# Shaping a minibinder against a Streptomyces nuclear transport factor 2 family protein

The surface our binder covers is built around an exposed loop, where hydrophobic side chains sit beside a glutamate, and it extends onto neighboring helices. It belongs to a nuclear transport factor 2 family protein from Streptomyces. The minibinder has 64 residues and meets this surface with two helices joined by a loop. Every complex we examine is a computed model, and every binding outcome is a prediction drawn from those models rather than a measurement.

Here is the target: MMNATPTHTPRAGELATKIVEAAGDPDTIASLISEDVTWWITPSIPAEIMESVTHGREAMRENLRRVFSTLYQTGTVRTVVHDAITEGNLGAARWTMTGKFANGALFENDYALWVEAKDGLVVRVWEYTDMAHSTAQSQAGIQS

And here is the starting binder: MTRKEKLAKVVKMQRALDRYKREHGKEAYRPGSGAYVNVQLSIELIDDFAEENGLSAEEIRRAQ

Backbone model:
Amino acid sequence: MMNATPTHTPRAGELATKIVEAAGDPDTIASLISEDVTWWITPSIPAEIMESVTHGREAMRENLRRVFSTLYQTGTVRTVVHDAITEGNLGAARWTMTGKFANGALFENDYALWVEAKDGLVVRVWEYTDMAHSTAQSQAGIQS
Amino acid sequence: MTRKEKLAKVVKMQRALDRYKREHGKEAYRPGSGAYVNVQLSIELIDDFAEENGLSAEEIRRAQ
Repeated sequence: MMNATPTHTPRAGELATKIVEAAGDPDTIASLISEDVTWWITPSIPAEIMESVTHGREAMRENLRRVFSTLYQTGTVRTVVHDAITEGNLGAARWTMTGKFANGALFENDYALWVEAKDGLVVRVWEYTDMAHSTAQSQAGIQS
Repeated sequence: MTRKEKLAKVVKMQRALDRYKREHGKEAYRPGSGAYVNVQLSIELIDDFAEENGLSAEEIRRAQ
């Protein structure tokens, strides 16, 4: 079966939404980003320990694989996109991610993903979340 | 990455964590604070890097 040609190039907000919906699937996320993507995430710990910017599709694929396999219980991550917007080549999605950390603690985190699109792929990502809140939930699970 | 480069990286990570703790004072040791949580995450990431690269605690200590 041949896929139909889309009626338009995916809008930036649609790409942001697809990235969010592919949480837990690094290969699908990698297919949505360019080879030379830059992906920034809100810094909360020293850059020497974890860099805020990842350069390149393959580096980002590896980072995503590590995050999803080590921080979360496989199969428990769910996302709900609340809204998405597009303005020219810029897009944004606001979403909630829920699941279980590897230690069994439940989490619920709110995020914003801001993207720049080019030629149907994402070339820049800005990912915003409250890392202190996210990590505090994992520590509560350790205590329980 | 060479073993020397791996050792240098983990030492840099450890020094950055020490700076972070100093900058945040008592908050870095208060359970439930954002700074405490960040310290715990940083320790985990440093330990993971050392394990993945076969670096022993003794080896790291000597490189500092």

At the outset, the binder's first helix lies along the target loop. Binder K12, M13, A16 and Y20 cover target P46, E48 and I49, and binder R19 forms a salt bridge with E48. From the second helix, N38, L41, S42 and L45 meet target S44, I45, I49 and M50. Binder V37 rests on target T135, and binder D48 pairs with target R66. All substitutions are in the binder, each made on the best design so far.

## 1. K12→D and M13→I

With K12→D and M13→I in the first helix, the design is expected to be a weaker binder. The original lysine lies against target E48 and the methionine against target I49, while the variant cannot be placed reliably. An aspartate near E48 may be repelled, though either substitution could be responsible. We keep the starting design.

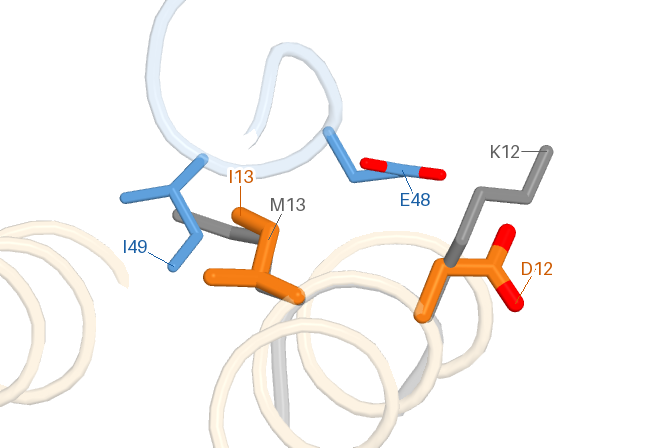
K12→D and M13→I are laid onto the earlier pose near target E48 and I49, with old side chains gray, new ones orange and target residues blue. The close-ups each come from a single predicted structure, whose polar contacts are dashed; the text follows the consensus of the predictions, so the two can differ.

## 2. L17→I and L45→F

The pair L17→I and L45→F underperforms in silico. In the first helix, L17 only grazes target I49, whereas L45 in the second sits against target I49 and M50. No dependable pose emerges for the variant. Both substitutions preserve hydrophobicity, which suggests that side-chain shape matters too.

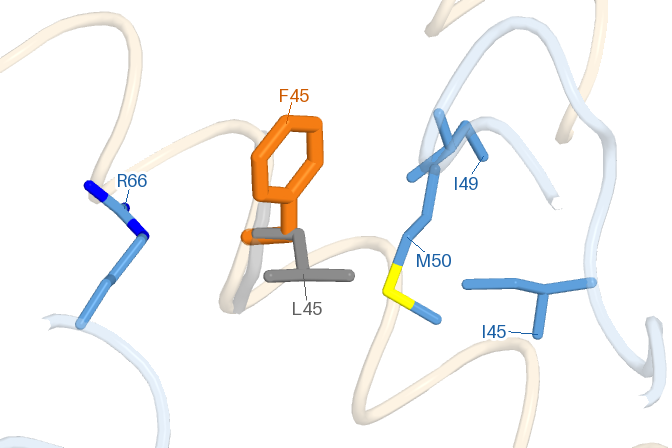
L45→F is overlaid on the earlier pose with target I45, I49, M50 and R66.

## 3. L17→R and E52→L

Combining L17→R with E52→L is predicted to be deleterious. Beforehand, L17 brushes target I49, and E52, in the second helix, has no lasting partner. Afterward, the binder's placement is uncertain. Bringing a charge toward hydrophobic I49 may be costly, but the contacts do not settle the cause.

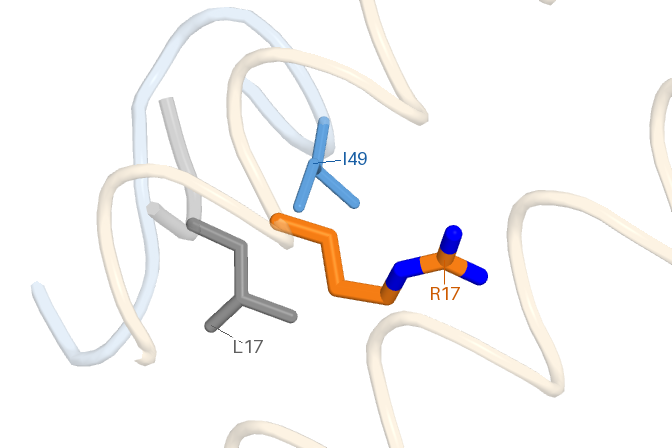
L17→R appears beside target I49.

## 4. G32→N and L41→F

Next come G32→N in the loop and L41→F in the second helix, and the calculation favors them. Where leucine meets target I45, phenylalanine reaches I45, M50 and L71. The asparagine lightly touches target N103, Q139 and I142, where glycine makes no steady contact. The larger ring plausibly fills hydrophobic space between the target's loop and helix, although we cannot separate the two effects. Both substitutions carry forward.

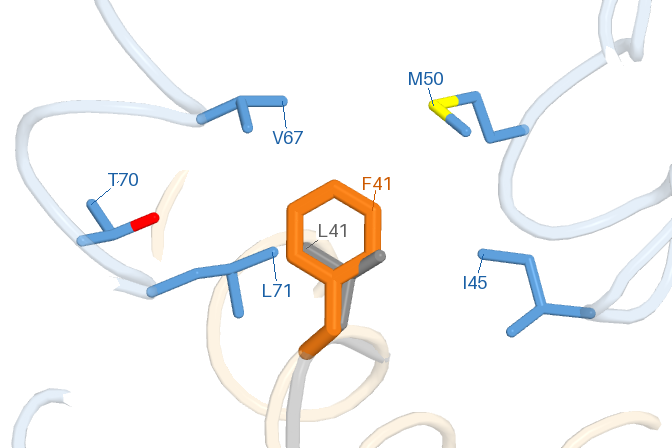
L41→F is shown among target I45, M50, V67, T70 and L71, with the old binder laid onto the new pose.

## 5. K6→Q and V37→A

With K6→Q and V37→A, the design is expected to be a stronger binder. Position 6, in the first helix, has no steady contact either way. In the second helix, V37 has by now lost its contact, whereas alanine settles against target F101. Elsewhere, the backbones of binder P31 and A35 gain hydrogen bonds to target N103 and T135, respectively, and binder L45 reaches target R66. Perhaps the smaller side chain allows a closer approach. This becomes the best design so far.

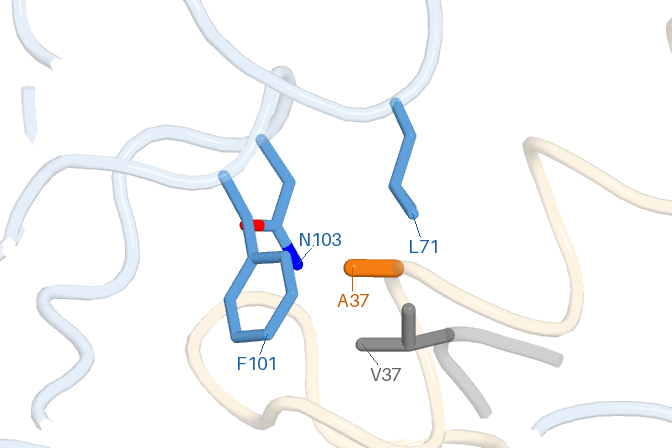
V37→A is drawn with target L71, F101 and N103.

## 6. F41→I and S42→M

The neighboring substitutions F41→I and S42→M are strongly disfavored by the calculation. In the best design so far, F41 spans target I45, M50, V67, T70 and L71, and S42 adjoins target I49. The variant has no trustworthy pose. Isoleucine may lack the ring's reach, and methionine may crowd a space that suits serine. We keep design 5.

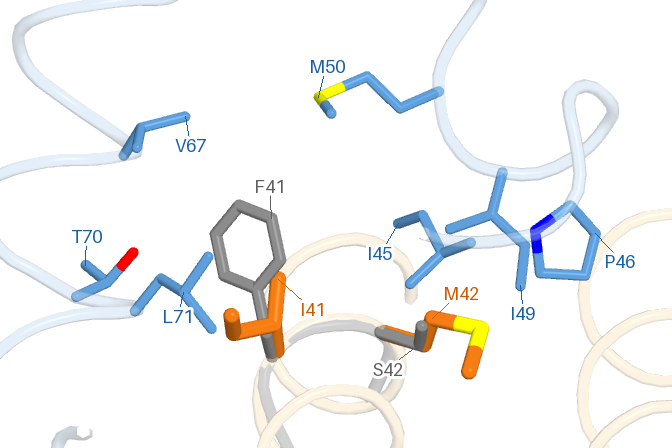
F41→I and S42→M are laid onto the earlier pose near target I45, I49, M50 and L71.

## 7. E27→A and Y36→Q

A design carrying E27→A and Y36→Q outperforms the best design so far in silico. In the loop, alanine rests on target Q139, where glutamate has no steady partner. In the second helix, tyrosine's packing against target N103 gives way to a hydrogen bond from glutamine, a natural pairing for two amides. These gains may outweigh the loss of the backbone hydrogen bond between binder A35 and target T135. We keep both substitutions.

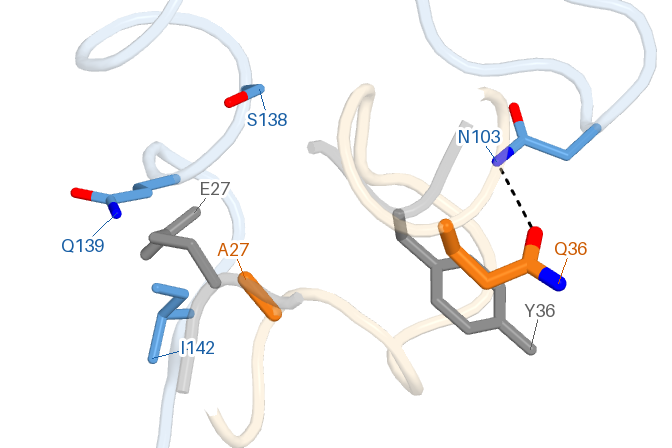
E27→A and Y36→Q appear with target N103, S138, Q139 and I142.

## 8. R3→K and Q36→D

Together, R3→K and Q36→D are predicted to be neutral. Position 3, early in the first helix, stays off the interface, and aspartate preserves the hydrogen bond to target N103. Binder N32 gains contact with target A105, while binder G34 and A35 form backbone hydrogen bonds with target Q137 and T135. Extra contacts evidently need not improve a prediction, and we stay with design 7.

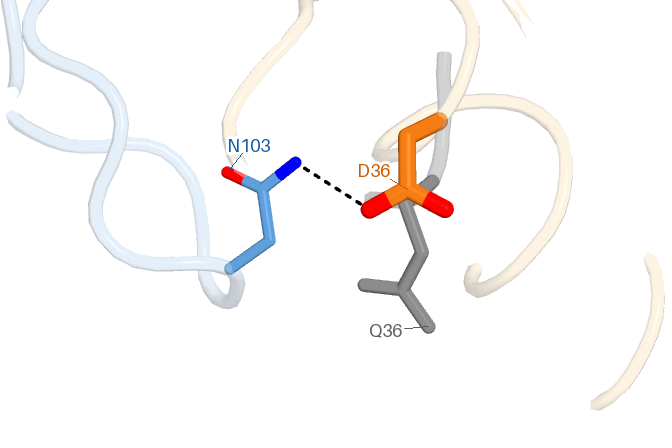
Q36→D is shown next to target N103.

## 9. K12→E and Y20→M

With K12→E and Y20→M in the first helix, we expect a much weaker binder. K12 lies against target E48 and Y20 against target P46, but the variant finds no convincing placement. As in design 1, an acid at position 12 may repel E48. Methionine also gives up the flat aromatic face that often suits a proline ring.

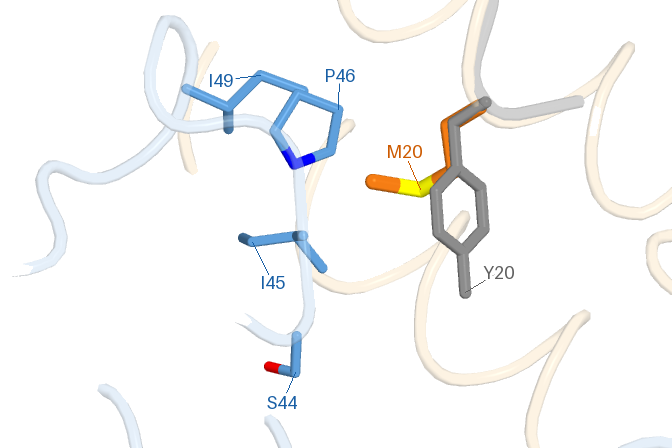
Y20→M is overlaid on the earlier pose with target S44, I45, P46 and I49.

## 10. A16→I and P31→K

The calculation strongly disfavors A16→I with P31→K. In the first helix, A16 nestles among target P46, E48 and I49, and in the loop, P31's backbone hydrogen-bonds to target N103. The new pose is too uncertain to read. Isoleucine may be too bulky here, and losing proline may loosen the binder's loop.

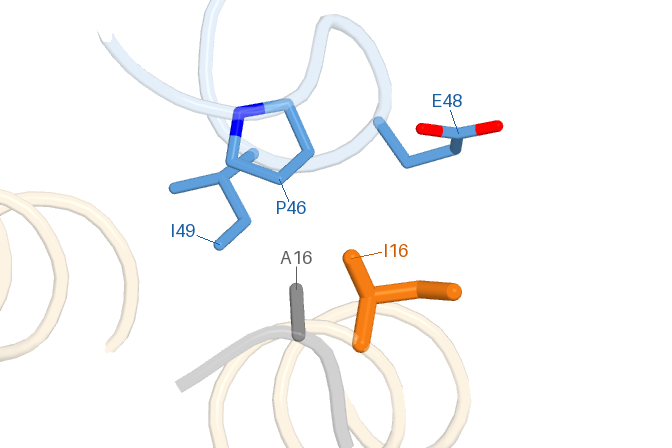
A16→I is drawn beside target P46, E48 and I49.

## 11. P31→L and E52→R

Pairing P31→L with E52→R is predicted to be highly deleterious. By now E52 forms a salt bridge with target R66, so arginine puts like charges together, a plausible penalty. Leucine loses the backbone hydrogen bond that P31 makes to target N103.

The pose also shifts. Binder S33 and Q36 let go of N103, and binder A37 leaves target F101. New contacts from binder N38 to target S44 and binder F41 to target T135 apparently do not compensate.

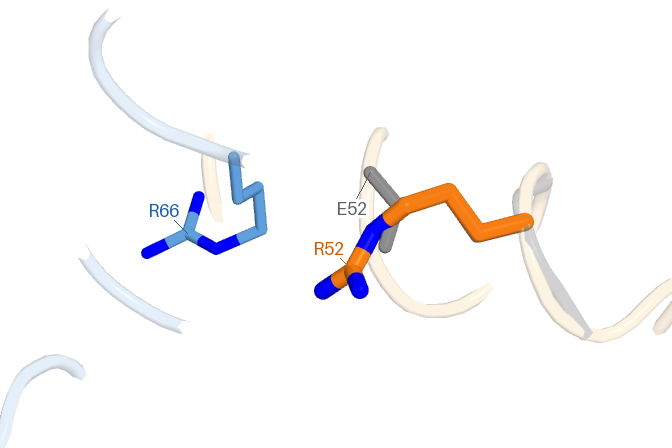
E52→R appears near target R66, with the old binder laid onto the new pose.

## 12. N38→L and L45→V

In the second helix, N38→L and L45→V underperform by a wide margin in silico. Originally, N38 meets target I45, and L45 meets target I49, M50 and R66. The variant adopts a different pose, with L38 on target I85 and R94, and V45 on target W114 and W126. Valine may be too short for the original patch, but the relocation obscures each substitution's role.

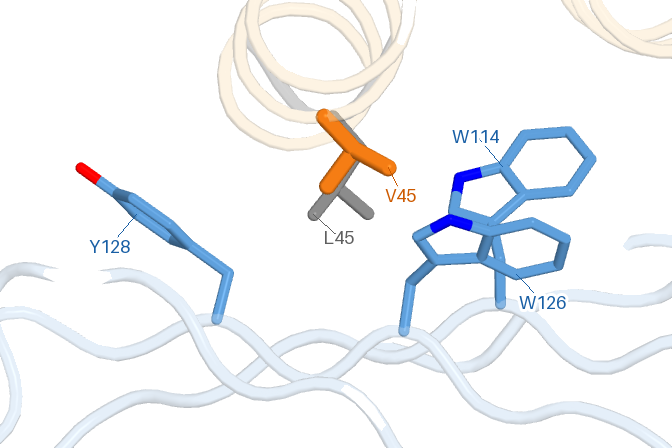
L45→V is shown with target W114, W126 and Y128, with the old binder overlaid on the new pose.

## 13. A16→I and R19→E

The design with A16→I and R19→E is expected to be a far weaker binder. It gives up alanine's fit against target P46, E48 and I49, along with arginine's salt bridge to E48. The binder sits differently, with I16 against target V80 and T96, and E19 against target V80 and H82, hydrogen-bonding to the histidine. Crowding and charge repulsion could each drive it from the target loop.

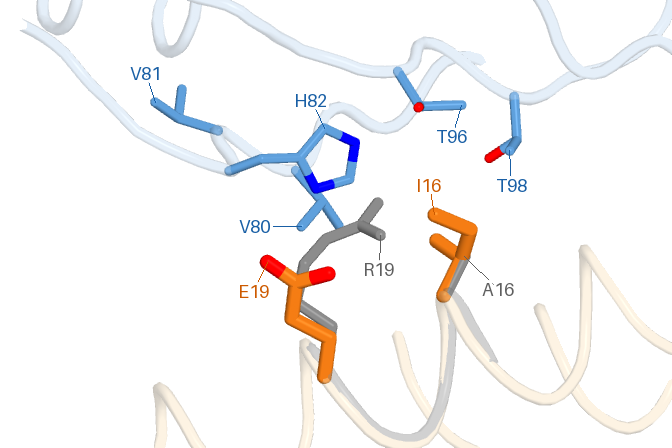
A16→I and R19→E appear near target V80, H82 and T96, with the old binder laid onto the new pose.

## 14. S42→K and E52→D

Two second-helix substitutions, S42→K and E52→D, are heavily disfavored by the calculation. S42 adjoins target I49 and E52 pairs with target R66, while the variant yields no reliable arrangement. Lysine brings length and charge to a hydrophobic neighbor. Aspartate keeps the negative charge but may fall short of R66.

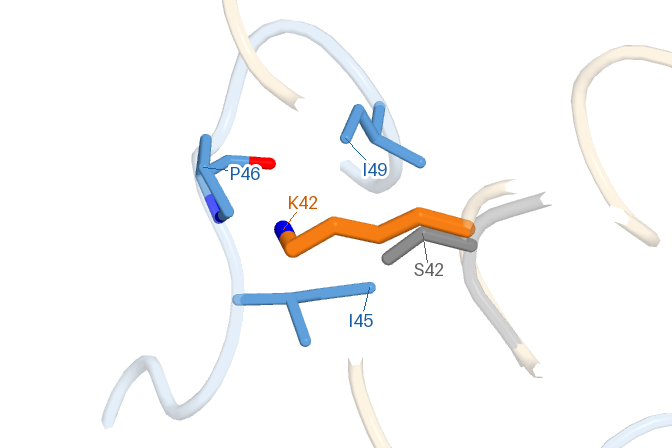
S42→K is laid onto the earlier pose beside target I45, P46 and I49.

## 15. M13→W and G34→T

Introducing M13→W and G34→T is predicted to be severely deleterious. M13 rests on target I49, and G34, at the start of the second helix, skims target F101, A105 and S138. We cannot place the variant with confidence. Both replacements add bulk, so crowding at either site is a reasonable guess.

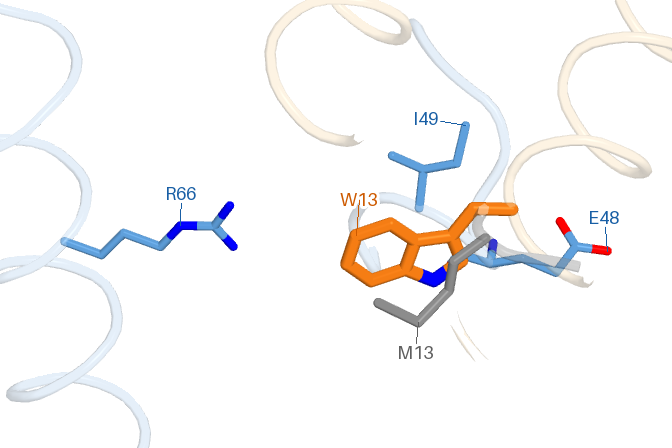
M13→W is drawn with target E48, I49 and R66.

## 16. R30→L and F41→L

The combination of R30→L and F41→L greatly underperforms in silico. R30, in the loop, only brushes target G141, but F41 contacts target I45, M50, R66, V67, T70 and L71. The variant's pose is unresolved. Alongside designs 4 and 6, this suggests that the aromatic ring matters, although each comparison includes a second substitution.

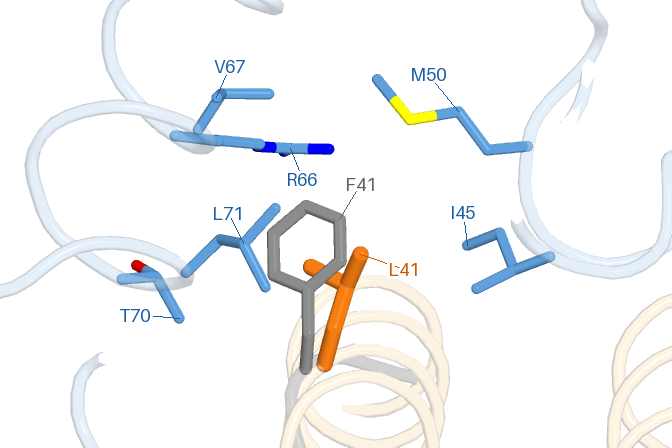
F41→L is overlaid on the earlier pose among target I45, M50, R66, V67, T70 and L71.

## 17. M13→L and S42→D

With M13→L and S42→D, the design is expected to be a much weaker binder. The original residues meet target I49 from different helices, and no credible pose survives their replacement. Burying aspartate against isoleucine would be costly, and branched leucine may fit less readily than flexible methionine. Design 7 remains the best design so far.

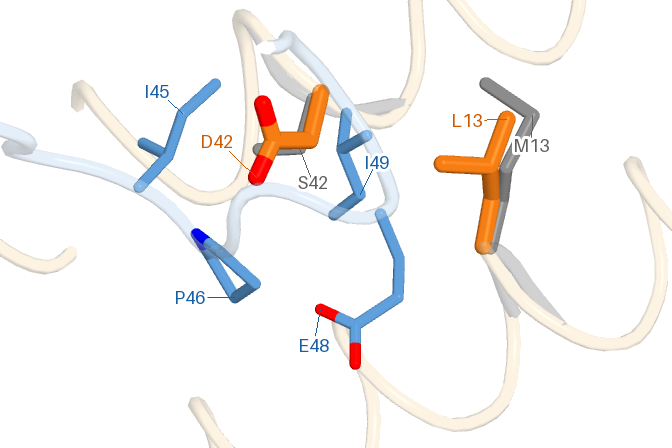
M13→L and S42→D are laid onto the earlier pose near target I45, P46, E48 and I49.

## 18. R3→K and E44→A

Combining R3→K with E44→A is predicted to be beneficial. Position 3 has no steady contact, and position 44, in the second helix, only grazes target T70 both before and after. Elsewhere, binder A35 gains packing against target S138. Alanine may stabilize the helix or remove an awkward charge, but the contacts explain little of this result. Both substitutions carry forward.

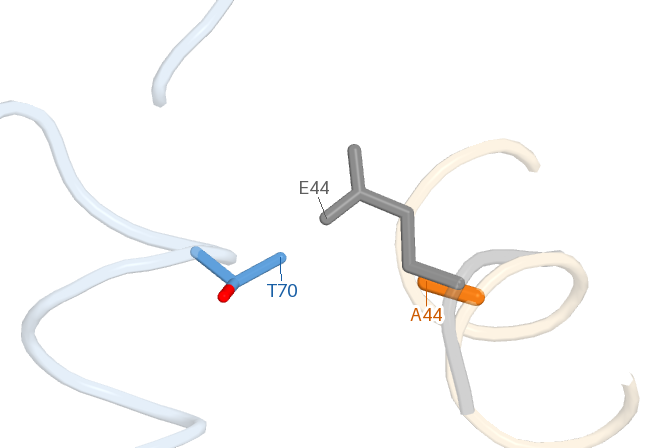
E44→A appears beside target T70.

## 19. S33→N and Q36→L

The pair S33→N and Q36→L is strongly disfavored by the calculation. Both Q36 and the backbone of loop residue S33 hydrogen-bond to target N103. Their replacements make only glancing contact, N33 with target A105 and L36 with N103. Binder H24 also leaves target Q139, and binder A35 loses its packing and backbone hydrogen bond with target S138. The bonds to N103 may help hold this whole region in place, and we keep neither substitution.

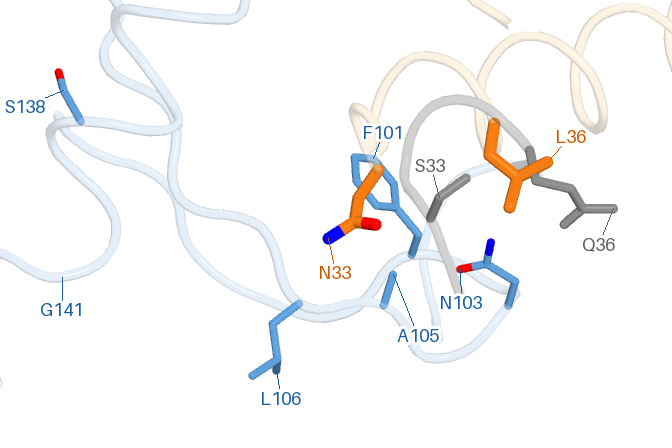
S33→N and Q36→L are shown with target F101, N103, A105 and S138.

## What this target wants from a binder

The overall best is design 18, which carries R3→K, K6→Q, E27→A, G32→N, Y36→Q, V37→A, L41→F and E44→A. It is expected to be a far stronger binder than the starting design, and its interface is modeled with confidence.

Here is its sequence: MTKKEQLAKVVKMQRALDRYKREHGKAAYRPNSGAQANVQFSIALIDDFAEENGLSAEEIRRAQ

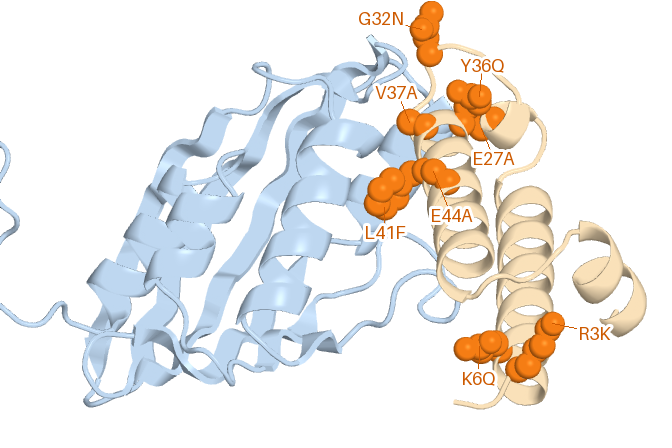
The whole complex shows the target in pale blue and the binder in pale orange, with side chains that differ from the start as orange spheres.

Because the substitutions come in pairs, lessons about single positions remain inferences. The predictions favor a hydrophobic center, with an aromatic ring at binder position 41 spanning target I45, M50, V67 and L71. Around target I49, they favor keeping binder M13, L17 and L45, with small side chains at positions 16 and 42. Binder Y20 supplies a ring against target P46.

At the edges, they favor complementary charges: binder K12 and R19 near target E48, and binder E52 opposite target R66. Around the binder's loop, they favor a hydrogen-bonding side chain at position 36, glutamine or aspartate, for target N103. Alanines at binder positions 27 and 37 suit target Q139 and F101, while the binder's backbone bonds to target N103 and S138.

The predictions disfavor designs that put acids near target E48 or a positive charge against target R66, enlarge binder positions 16 or 42, trade away the ring at 41, or give up the hydrogen bonds to target N103.